# Designing a minibinder for a bacterial thermal regulator

A lone aspartate supplies the only negative charge in a helical binding site on the bacterial lineage-specific thermal regulator protein. Along the same surface lie aliphatic side chains, uncharged polar groups and an arginine.

Target sequence: MDIKRNEDIPLSDNNPQSNSRVLRGTLNMLIMRVVRDSPTHGYGIMKQIEAESGDVLKLEEGSLYPALHRLEKEGLLTSEWRQSESNRRAKFYHLTQTGSTALIAEIANWDVVSAAVNRVVQA

Starting 64-residue minibinder: MSKREQARRLYAGWQRAVRQIVEGADAALEAGEKSDEEVLAEAKRQIGVVTRDTKRRWREIAAQ

Folding the sequences together gives this model.
Amino acid sequence: MDIKRNEDIPLSDNNPQSNSRVLRGTLNMLIMRVVRDSPTHGYGIMKQIEAESGDVLKLEEGSLYPALHRLEKEGLLTSEWRQSESNRRAKFYHLTQTGSTALIAEIANWDVVSAAVNRVVQA
Amino acid sequence: MSKREQARRLYAGWQRAVRQIVEGADAALEAGEKSDEEVLAEAKRQIGVVTRDTKRRWREIAAQ
């Protein structure tokens, strides 16, 4: 399945001073899920993920924006510049048709992978 | 066949099924003969069935 990387799904950076609490293999799915409901700029995506997770998940801009760039290059997102409420321009992201099908598959893959992880840790 | 090989084949089969469903959904979206909502809802339903079946069979392998 081309939405799953060929390598192991690594956890976030091993740096003990990192504030990130997001599994690297889940970030694309979370981003696409947020923009599925409405076009959203990068900061808004980050805040919505954190809020919906009850602040269990924490994102850093250093991981978020490269993921947005990759998703756009792969055709799963498109973006446009809009003027925000603060009268500043912000890049708003939209989920493409291909992105919508990819998201469904990503969520299903997470369901399978998380069940596998739980089987190992609860053996 | 060993538990490991059964599980490996099960996951590979799931991956193939999901890929086929996604490819069919992408083609249907491109054709435009059904609404996007209808196409995506059907793809989600089909993937859900295959995924639930896969997880059930996995539990059965583990219980051997």
């Amino acid at each position: 399945m081309d939405i799953k990387r060929n390598e192991d799904i690594p956890l976030s950076d091993n740096n003990p001073q990192s504030n990130s609490r997001v599994l690297r293999g889940t970030l694309n799915m979370l981003i696409m899920r947020v923009v599925r409901d409405s076009p959203t700029h990068g900061y808004g995506i980050m805040k919505q993920i954190e809020a919906e997770s009850g602040d269990v998940l924490k994102l850093e801009e250093g991981s978020l924006y490269p993921a947005l760039h990759r998703l756009e290059k792969e055709g799963l997102l498109t973006s446009e510049w809009r003027q925000s409420e603060s009268n500043r321009r912000a890049k708003f992201y939209h989920l493409t048709q291909t992105g919508s099908t990819a998201l469904i598959a990503e969520i299903a893959n997470w369901d399978v992978v998380s069940a596998a992880v739980n089987r190992v840790v609860q053996a | 066949m060993s538990k490991r090989e059964q599980a490996r084949r099960l996951y590979a089969g799931w991956q193939r099924a999901v890929r086929q469903i996604v490819e069919g959904a992408d083609a249907a979206l491109e054709a435009g003969e059904k609404s996007d909502e209808e196409v995506l809802a059907e793809a989600k339903r089909q993937i859900g069935v295959v995924t639930r079946d896969t997880k059930r069979r996995w539990r059965e392998i583990a219980a051997q």

All structures and binding effects described here are computed predictions, not experimental observations. Each step makes substitutions in the reference, the best design so far, which is initially the starting sequence.

## Step 1: L29A

Leu29, in the binder's first helix, rests against target Gln97. Shortening it to alanine is predicted to be neutral. Ala29 hardly reaches Gln97, and hydrogen bonds to target Gln97 and Thr101 disappear, but new packing elsewhere may compensate.

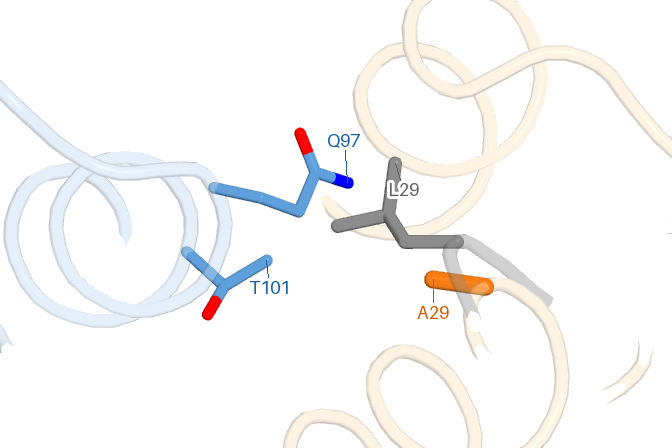
L29A near Gln97 and Thr101, with the old side chain gray, the new one orange and target residues blue. The close-ups each come from a single predicted structure, whose polar contacts are dashed; the text follows the consensus of the predictions, so the two can differ.

## Step 2: K55Y

Lys55, in the binder's second helix, packs against target Asp111 and forms a salt bridge with it. With tyrosine, predicted affinity falls sharply. The binder cannot be placed reliably, plausibly because a neutral ring cannot replace the charge pairing.

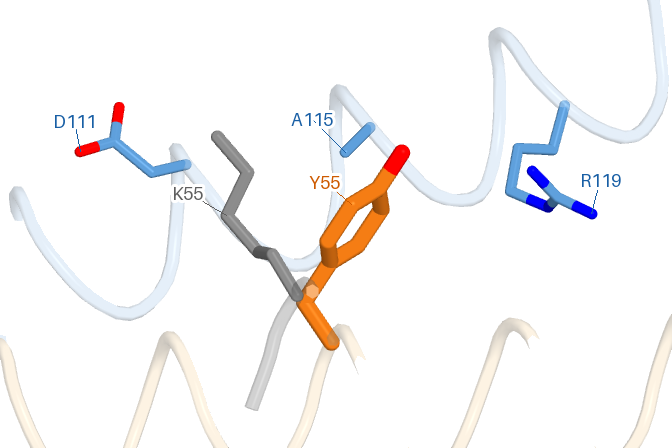
K55Y with target Asp111, Ala115 and Arg119.

## Step 3: Y11Q

The binder's first-helix Tyr11 hydrogen-bonds to target Asn109 and lies against Val112. Glutamine is predicted to diminish binding greatly. No dependable bound arrangement emerges, suggesting that a flexible polar group cannot stand in for tyrosine.

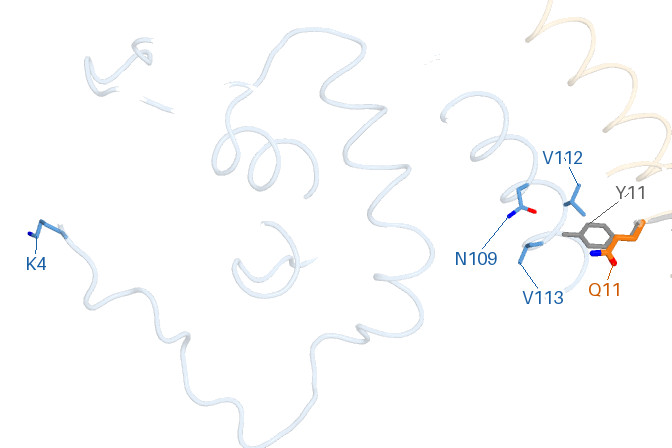
Y11Q with target Lys4, Asn109, Val112 and Val113.

## Step 4: L40I and R59Y

In the binder's second helix, Leu40 contacts target Ser100, Thr101 and Ile104, while Arg59 grazes target Arg119. The double variant is predicted to bind far worse. Its placement is uncertain; isoleucine's branching may fit poorly, but either substitution could be responsible.

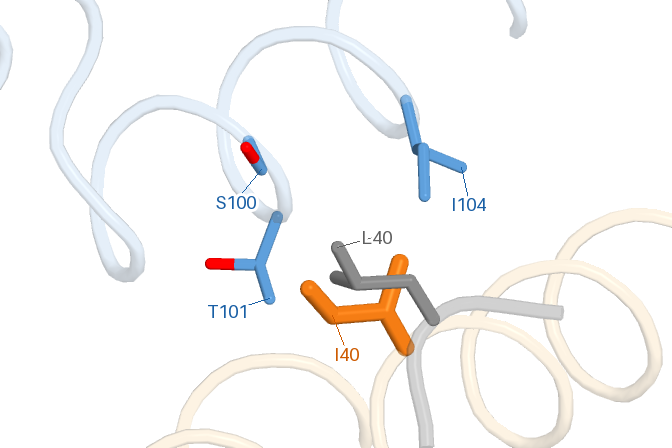
L40I with target Ser100, Thr101 and Ile104.

## Step 5: Y11A and D26Y

Two first-helix hydrogen-bond partners change: binder Tyr11, paired with target Asn109, and binder Asp26, paired with target Thr101. Predicted affinity is much lower. No convincing complex forms in the model, perhaps because both polar groups are replaced, though the effects cannot be separated.

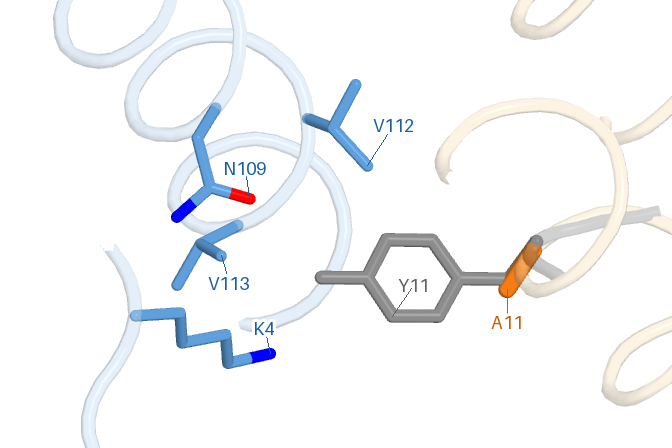
Y11A overlaid on the earlier design's placement, with target Lys4, Asn109, Val112 and Val113.

## Step 6: Y11F

Phenylalanine keeps the ring that binder Tyr11 sets against target Val112 and removes only the hydroxyl. This is predicted to be strongly deleterious. The binder's position becomes uncertain, which points to the importance of the hydrogen bond to target Asn109.

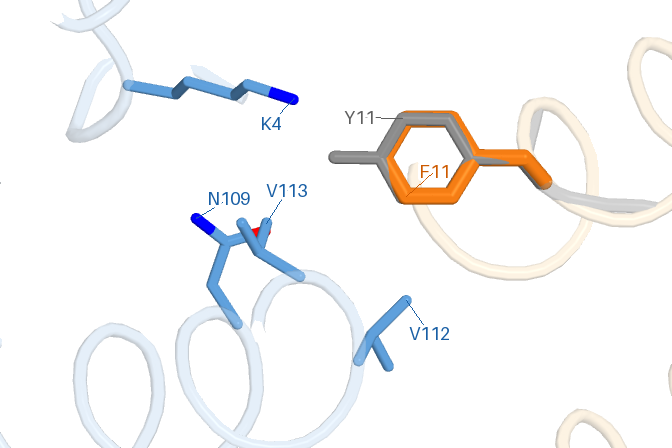
Y11F superimposed on the earlier complex, with target Lys4, Asn109, Val112 and Val113.

## Step 7: T51N

Binder Thr51, in the second helix, touches target Asp111. Asparagine leaves predicted affinity essentially unchanged. It hydrogen-bonds to Asp111 and the backbone of target Ala108, but packing lost by binder Leu40 and Lys55 may offset these gains.

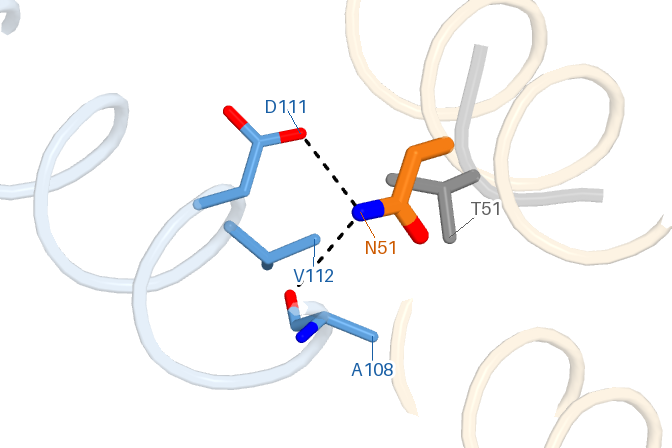
T51N with target Ala108, Asp111 and Val112.

## Step 8: W14A

From the binder's first helix, Trp14 covers target Ala108, Asn109 and Val112. The alanine variant is predicted to bind much worse. It has no well-defined placement, probably because a methyl group leaves this patch uncovered.

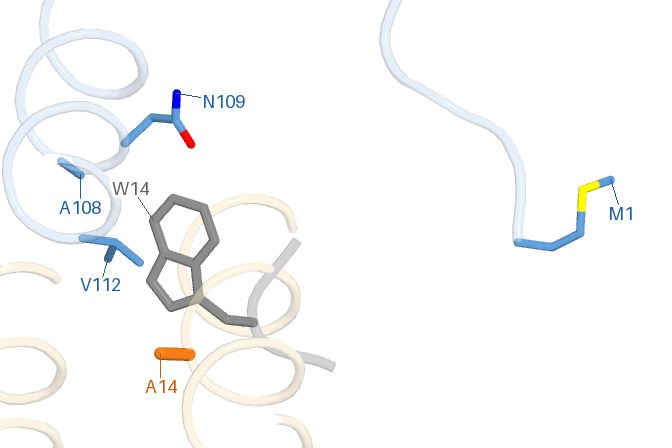
W14A with target Met1, Ala108, Asn109 and Val112.

## Step 9: D26N

Binder Asp26 both touches and hydrogen-bonds to target Thr101. Asparagine is predicted to boost binding greatly, and this variant becomes the reference. The contacts are unchanged, so they do not explain the gain. A neutral amide may cost less to withdraw from water than a charged carboxylate.

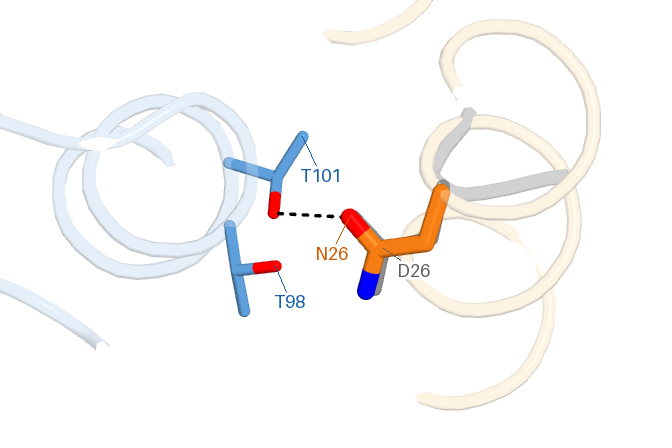
D26N with target Thr98 and Thr101.

## Step 10: I47L

The binder's second-helix Ile47 only brushes target Ile104, Ala105 and Ala108. Predicted affinity falls steeply with leucine. Leu47 packs against Ile104, but binder Tyr11 loses its hydrogen bond, and binder Val18 and Leu40 lose packing. The altered shape may shift how the helices sit.

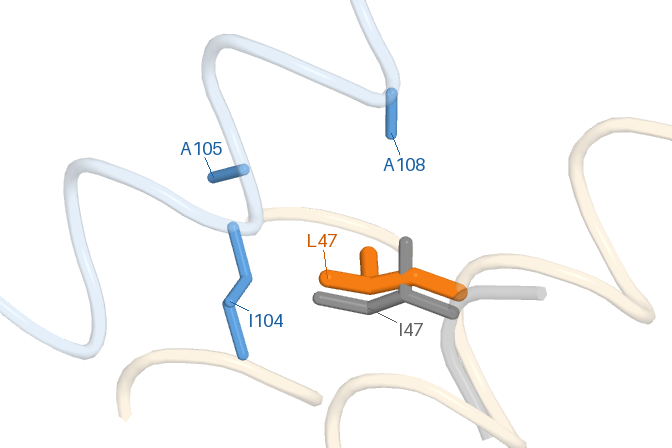
I47L with target Ile104, Ala105 and Ala108.

## Step 11: L29V

Valine replaces binder Leu29 beside target Gln97. The substitution is predicted to be highly deleterious. Contact with Gln97 persists, leaving the cause unclear. Since alanine is tolerated in the starting design, valine's weaker preference for helices is a likelier explanation than its size.

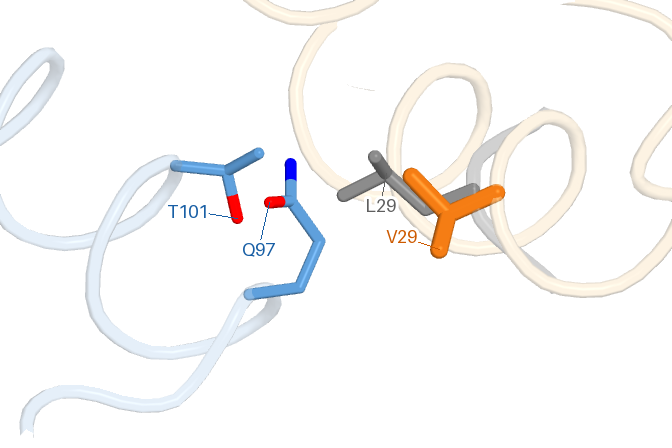
L29V with target Gln97 and Thr101.

## Step 12: W14F and Q20E

Binder Trp14 spans target Ala108, Asn109 and Val112, whereas Gln20, on the same binder helix, makes no lasting contact. Predicted affinity rises, and both substitutions enter the reference. Phe14 keeps the same partners, Glu20 stays unengaged, and binder Ile47 now packs against target Ile104. A smaller ring may seat better, but neither substitution is tested alone.

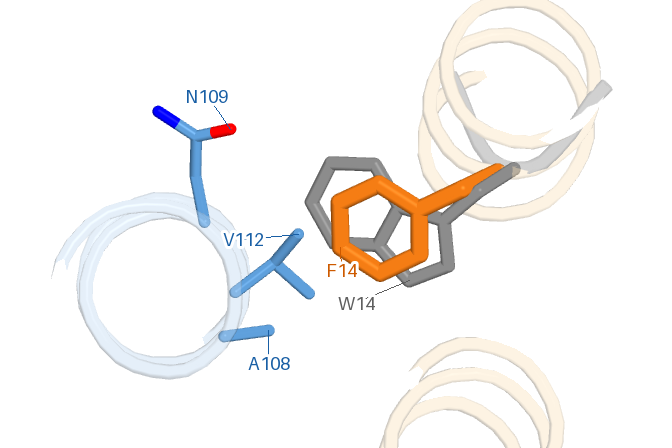
W14F with target Ala108, Asn109 and Val112.

## Step 13: Y11S

Serine keeps a hydroxyl where binder Tyr11 meets target Asn109 and Val112, but drops the ring. It is predicted to diminish binding severely. Ser11 appears too short to reach the target, and a new hydrogen bond from binder Gln15 to Asn109 does not make up for it.

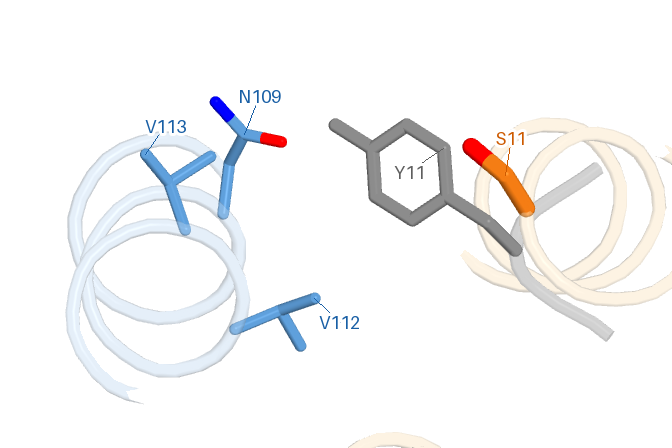
Y11S with target Asn109, Val112 and Val113.

## Step 14: N26L

Binder Asn26, hydrogen-bonded to target Thr101, becomes the similarly sized but nonpolar leucine. Predicted affinity is far lower. Leu26 contacts target Thr98 and Thr101 without the hydrogen bond, and binder Leu40 loses touch with Thr101. That threonine seems to need a polar partner.

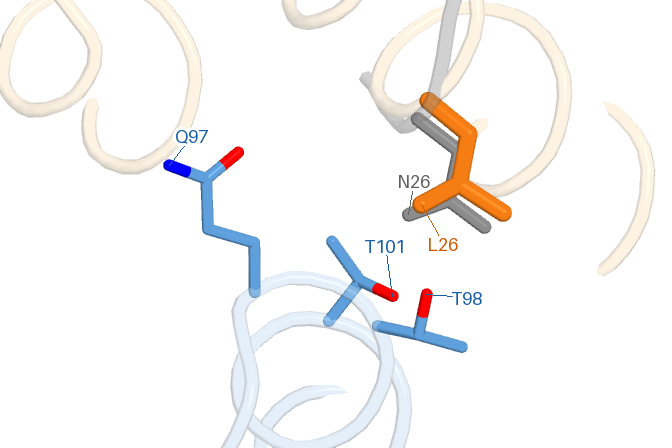
N26L with target Gln97, Thr98 and Thr101.

## Step 15: K44D and A62L

Along the binder's second helix, Lys44 leans on target Ile104 and Ala62 skims target Arg119. The pair is predicted to be neutral and is not kept. Asp44 still meets Ile104, and Leu62 settles against Arg119. Charge at position 44 may matter little, unless opposing effects cancel.

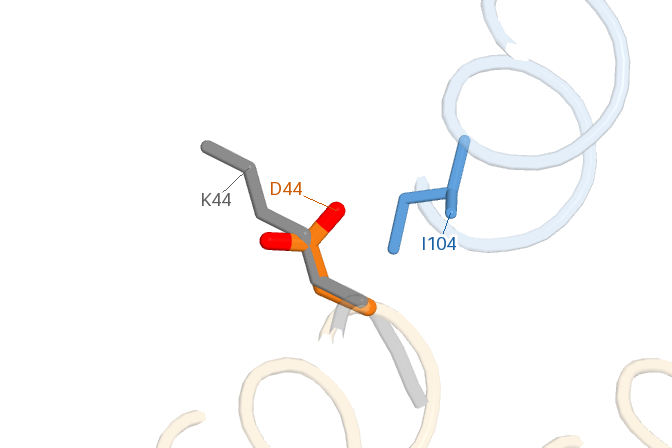
K44D with target Ile104.

## Step 16: V18T

Val18, in the binder's first helix, touches target Ala105. With threonine, predicted affinity is about the same, so the reference stands. Thr18 makes no persistent contact, but binder Val22 and Ile47 reach target Thr101 and Ala105, respectively, perhaps compensating.

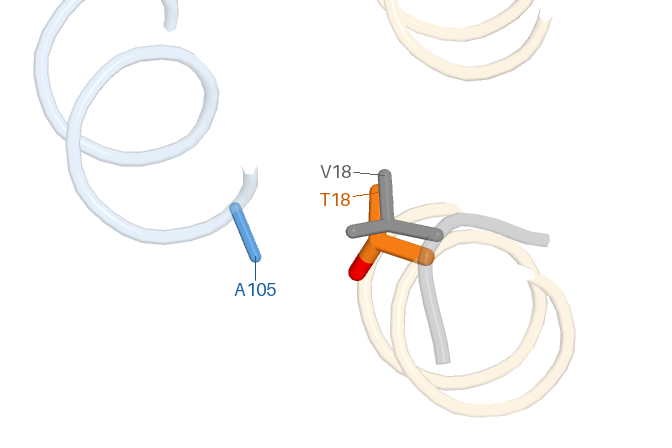
V18T with target Ala105.

## Step 17: F14T

Binder Phe14 lies across target Ala108, Asn109 and Val112. The threonine variant is predicted to bind far worse. Thr14 scarcely reaches Val112, and contacts from the second helix rearrange. As with alanine, a small side chain apparently cannot fill the ring's place.

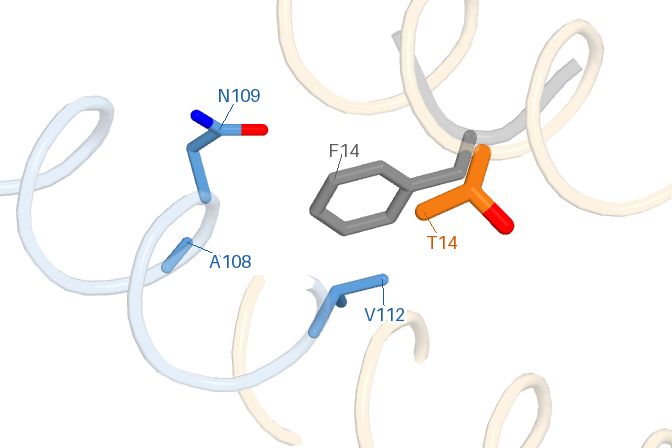
F14T with target Ala108, Asn109 and Val112.

## Step 18: Y11S and L29V

This step replaces binder Tyr11, which meets target Asn109 and Val112, and binder Leu29, which meets target Gln97. Predicted affinity falls heavily, as with each substitution alone. Val29 retains its contact, while Ser11 disengages and binder Gln15 again bonds to Asn109. Neither substitution appears to rescue the other.

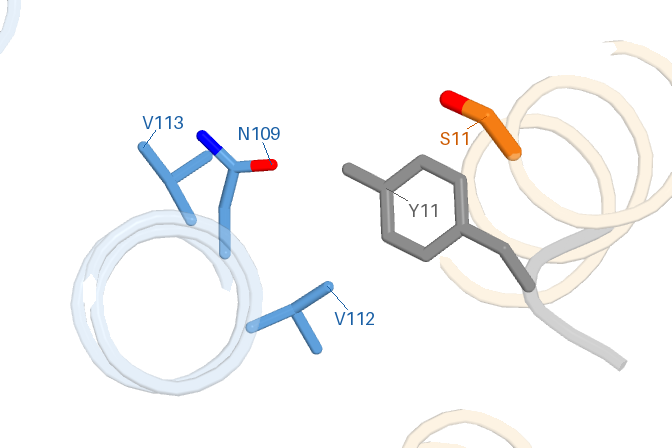
Y11S in the double variant, with target Asn109, Val112 and Val113.

## Step 19: W58M

Trp58, late in the binder's second helix, rests on target Arg119. Methionine is predicted to be beneficial and is carried forward. Met58 makes only glancing contact with Arg119, while binder Lys55 gains packing against target Val112. Removing the bulky ring may let the helix settle closer.

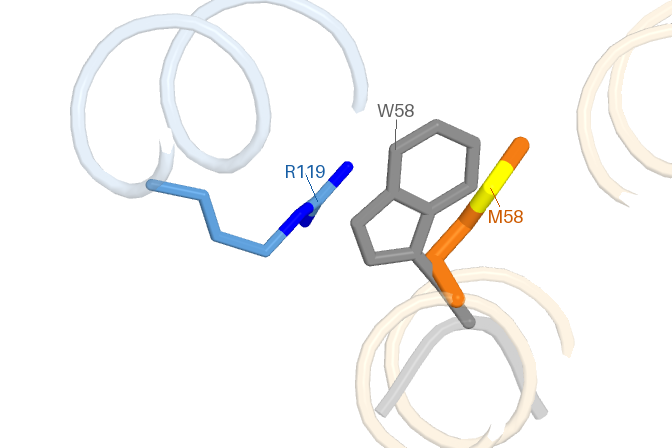
W58M with target Arg119.

## What this target wants from a binder

The best design combines D26N, W14F, Q20E and W58M. Its interface is confidently modelled, and its predicted affinity is far higher than the starting design's.

Final sequence: MSKREQARRLYAGFQRAVREIVEGANAALEAGEKSDEEVLAEAKRQIGVVTRDTKRRMREIAAQ

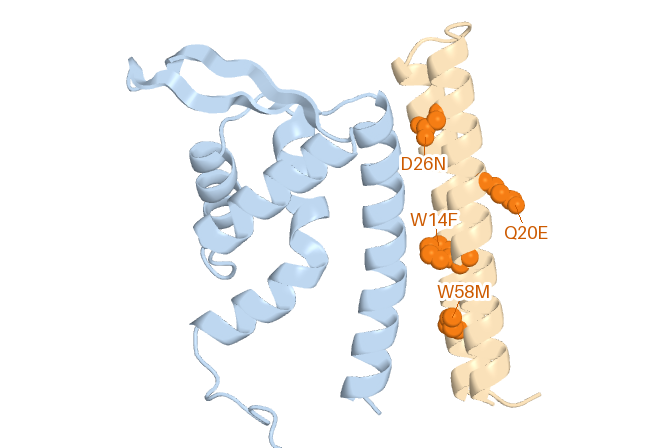
The final complex, with the target pale blue, the binder pale orange and side chains that differ from the start as orange spheres.

On the binder's first helix, the predictions favor tyrosine at position 11, offering a ring to target Val112 and a hydroxyl to Asn109. They also favor an aromatic residue at 14 over target Ala108, Asn109 and Val112, and a neutral amide at 26 to hydrogen-bond with target Thr101.

On the second helix, they favor keeping Lys55 opposite target Asp111 and Ile47 against target Ile104. Binder Leu40 may also be worth keeping, although it is never changed alone. Methionine is preferred to tryptophan at 58, while binder positions 18, 44, 51 and 62 tolerate the substitutions tried.

The predictions argue against removing the ring or hydroxyl at binder position 11, small residues at 14, leucine at 26 or 47, valine at 29 and tyrosine at 55. Extra contacts alone do not ensure higher predicted affinity, and even a conservative substitution can lower it sharply.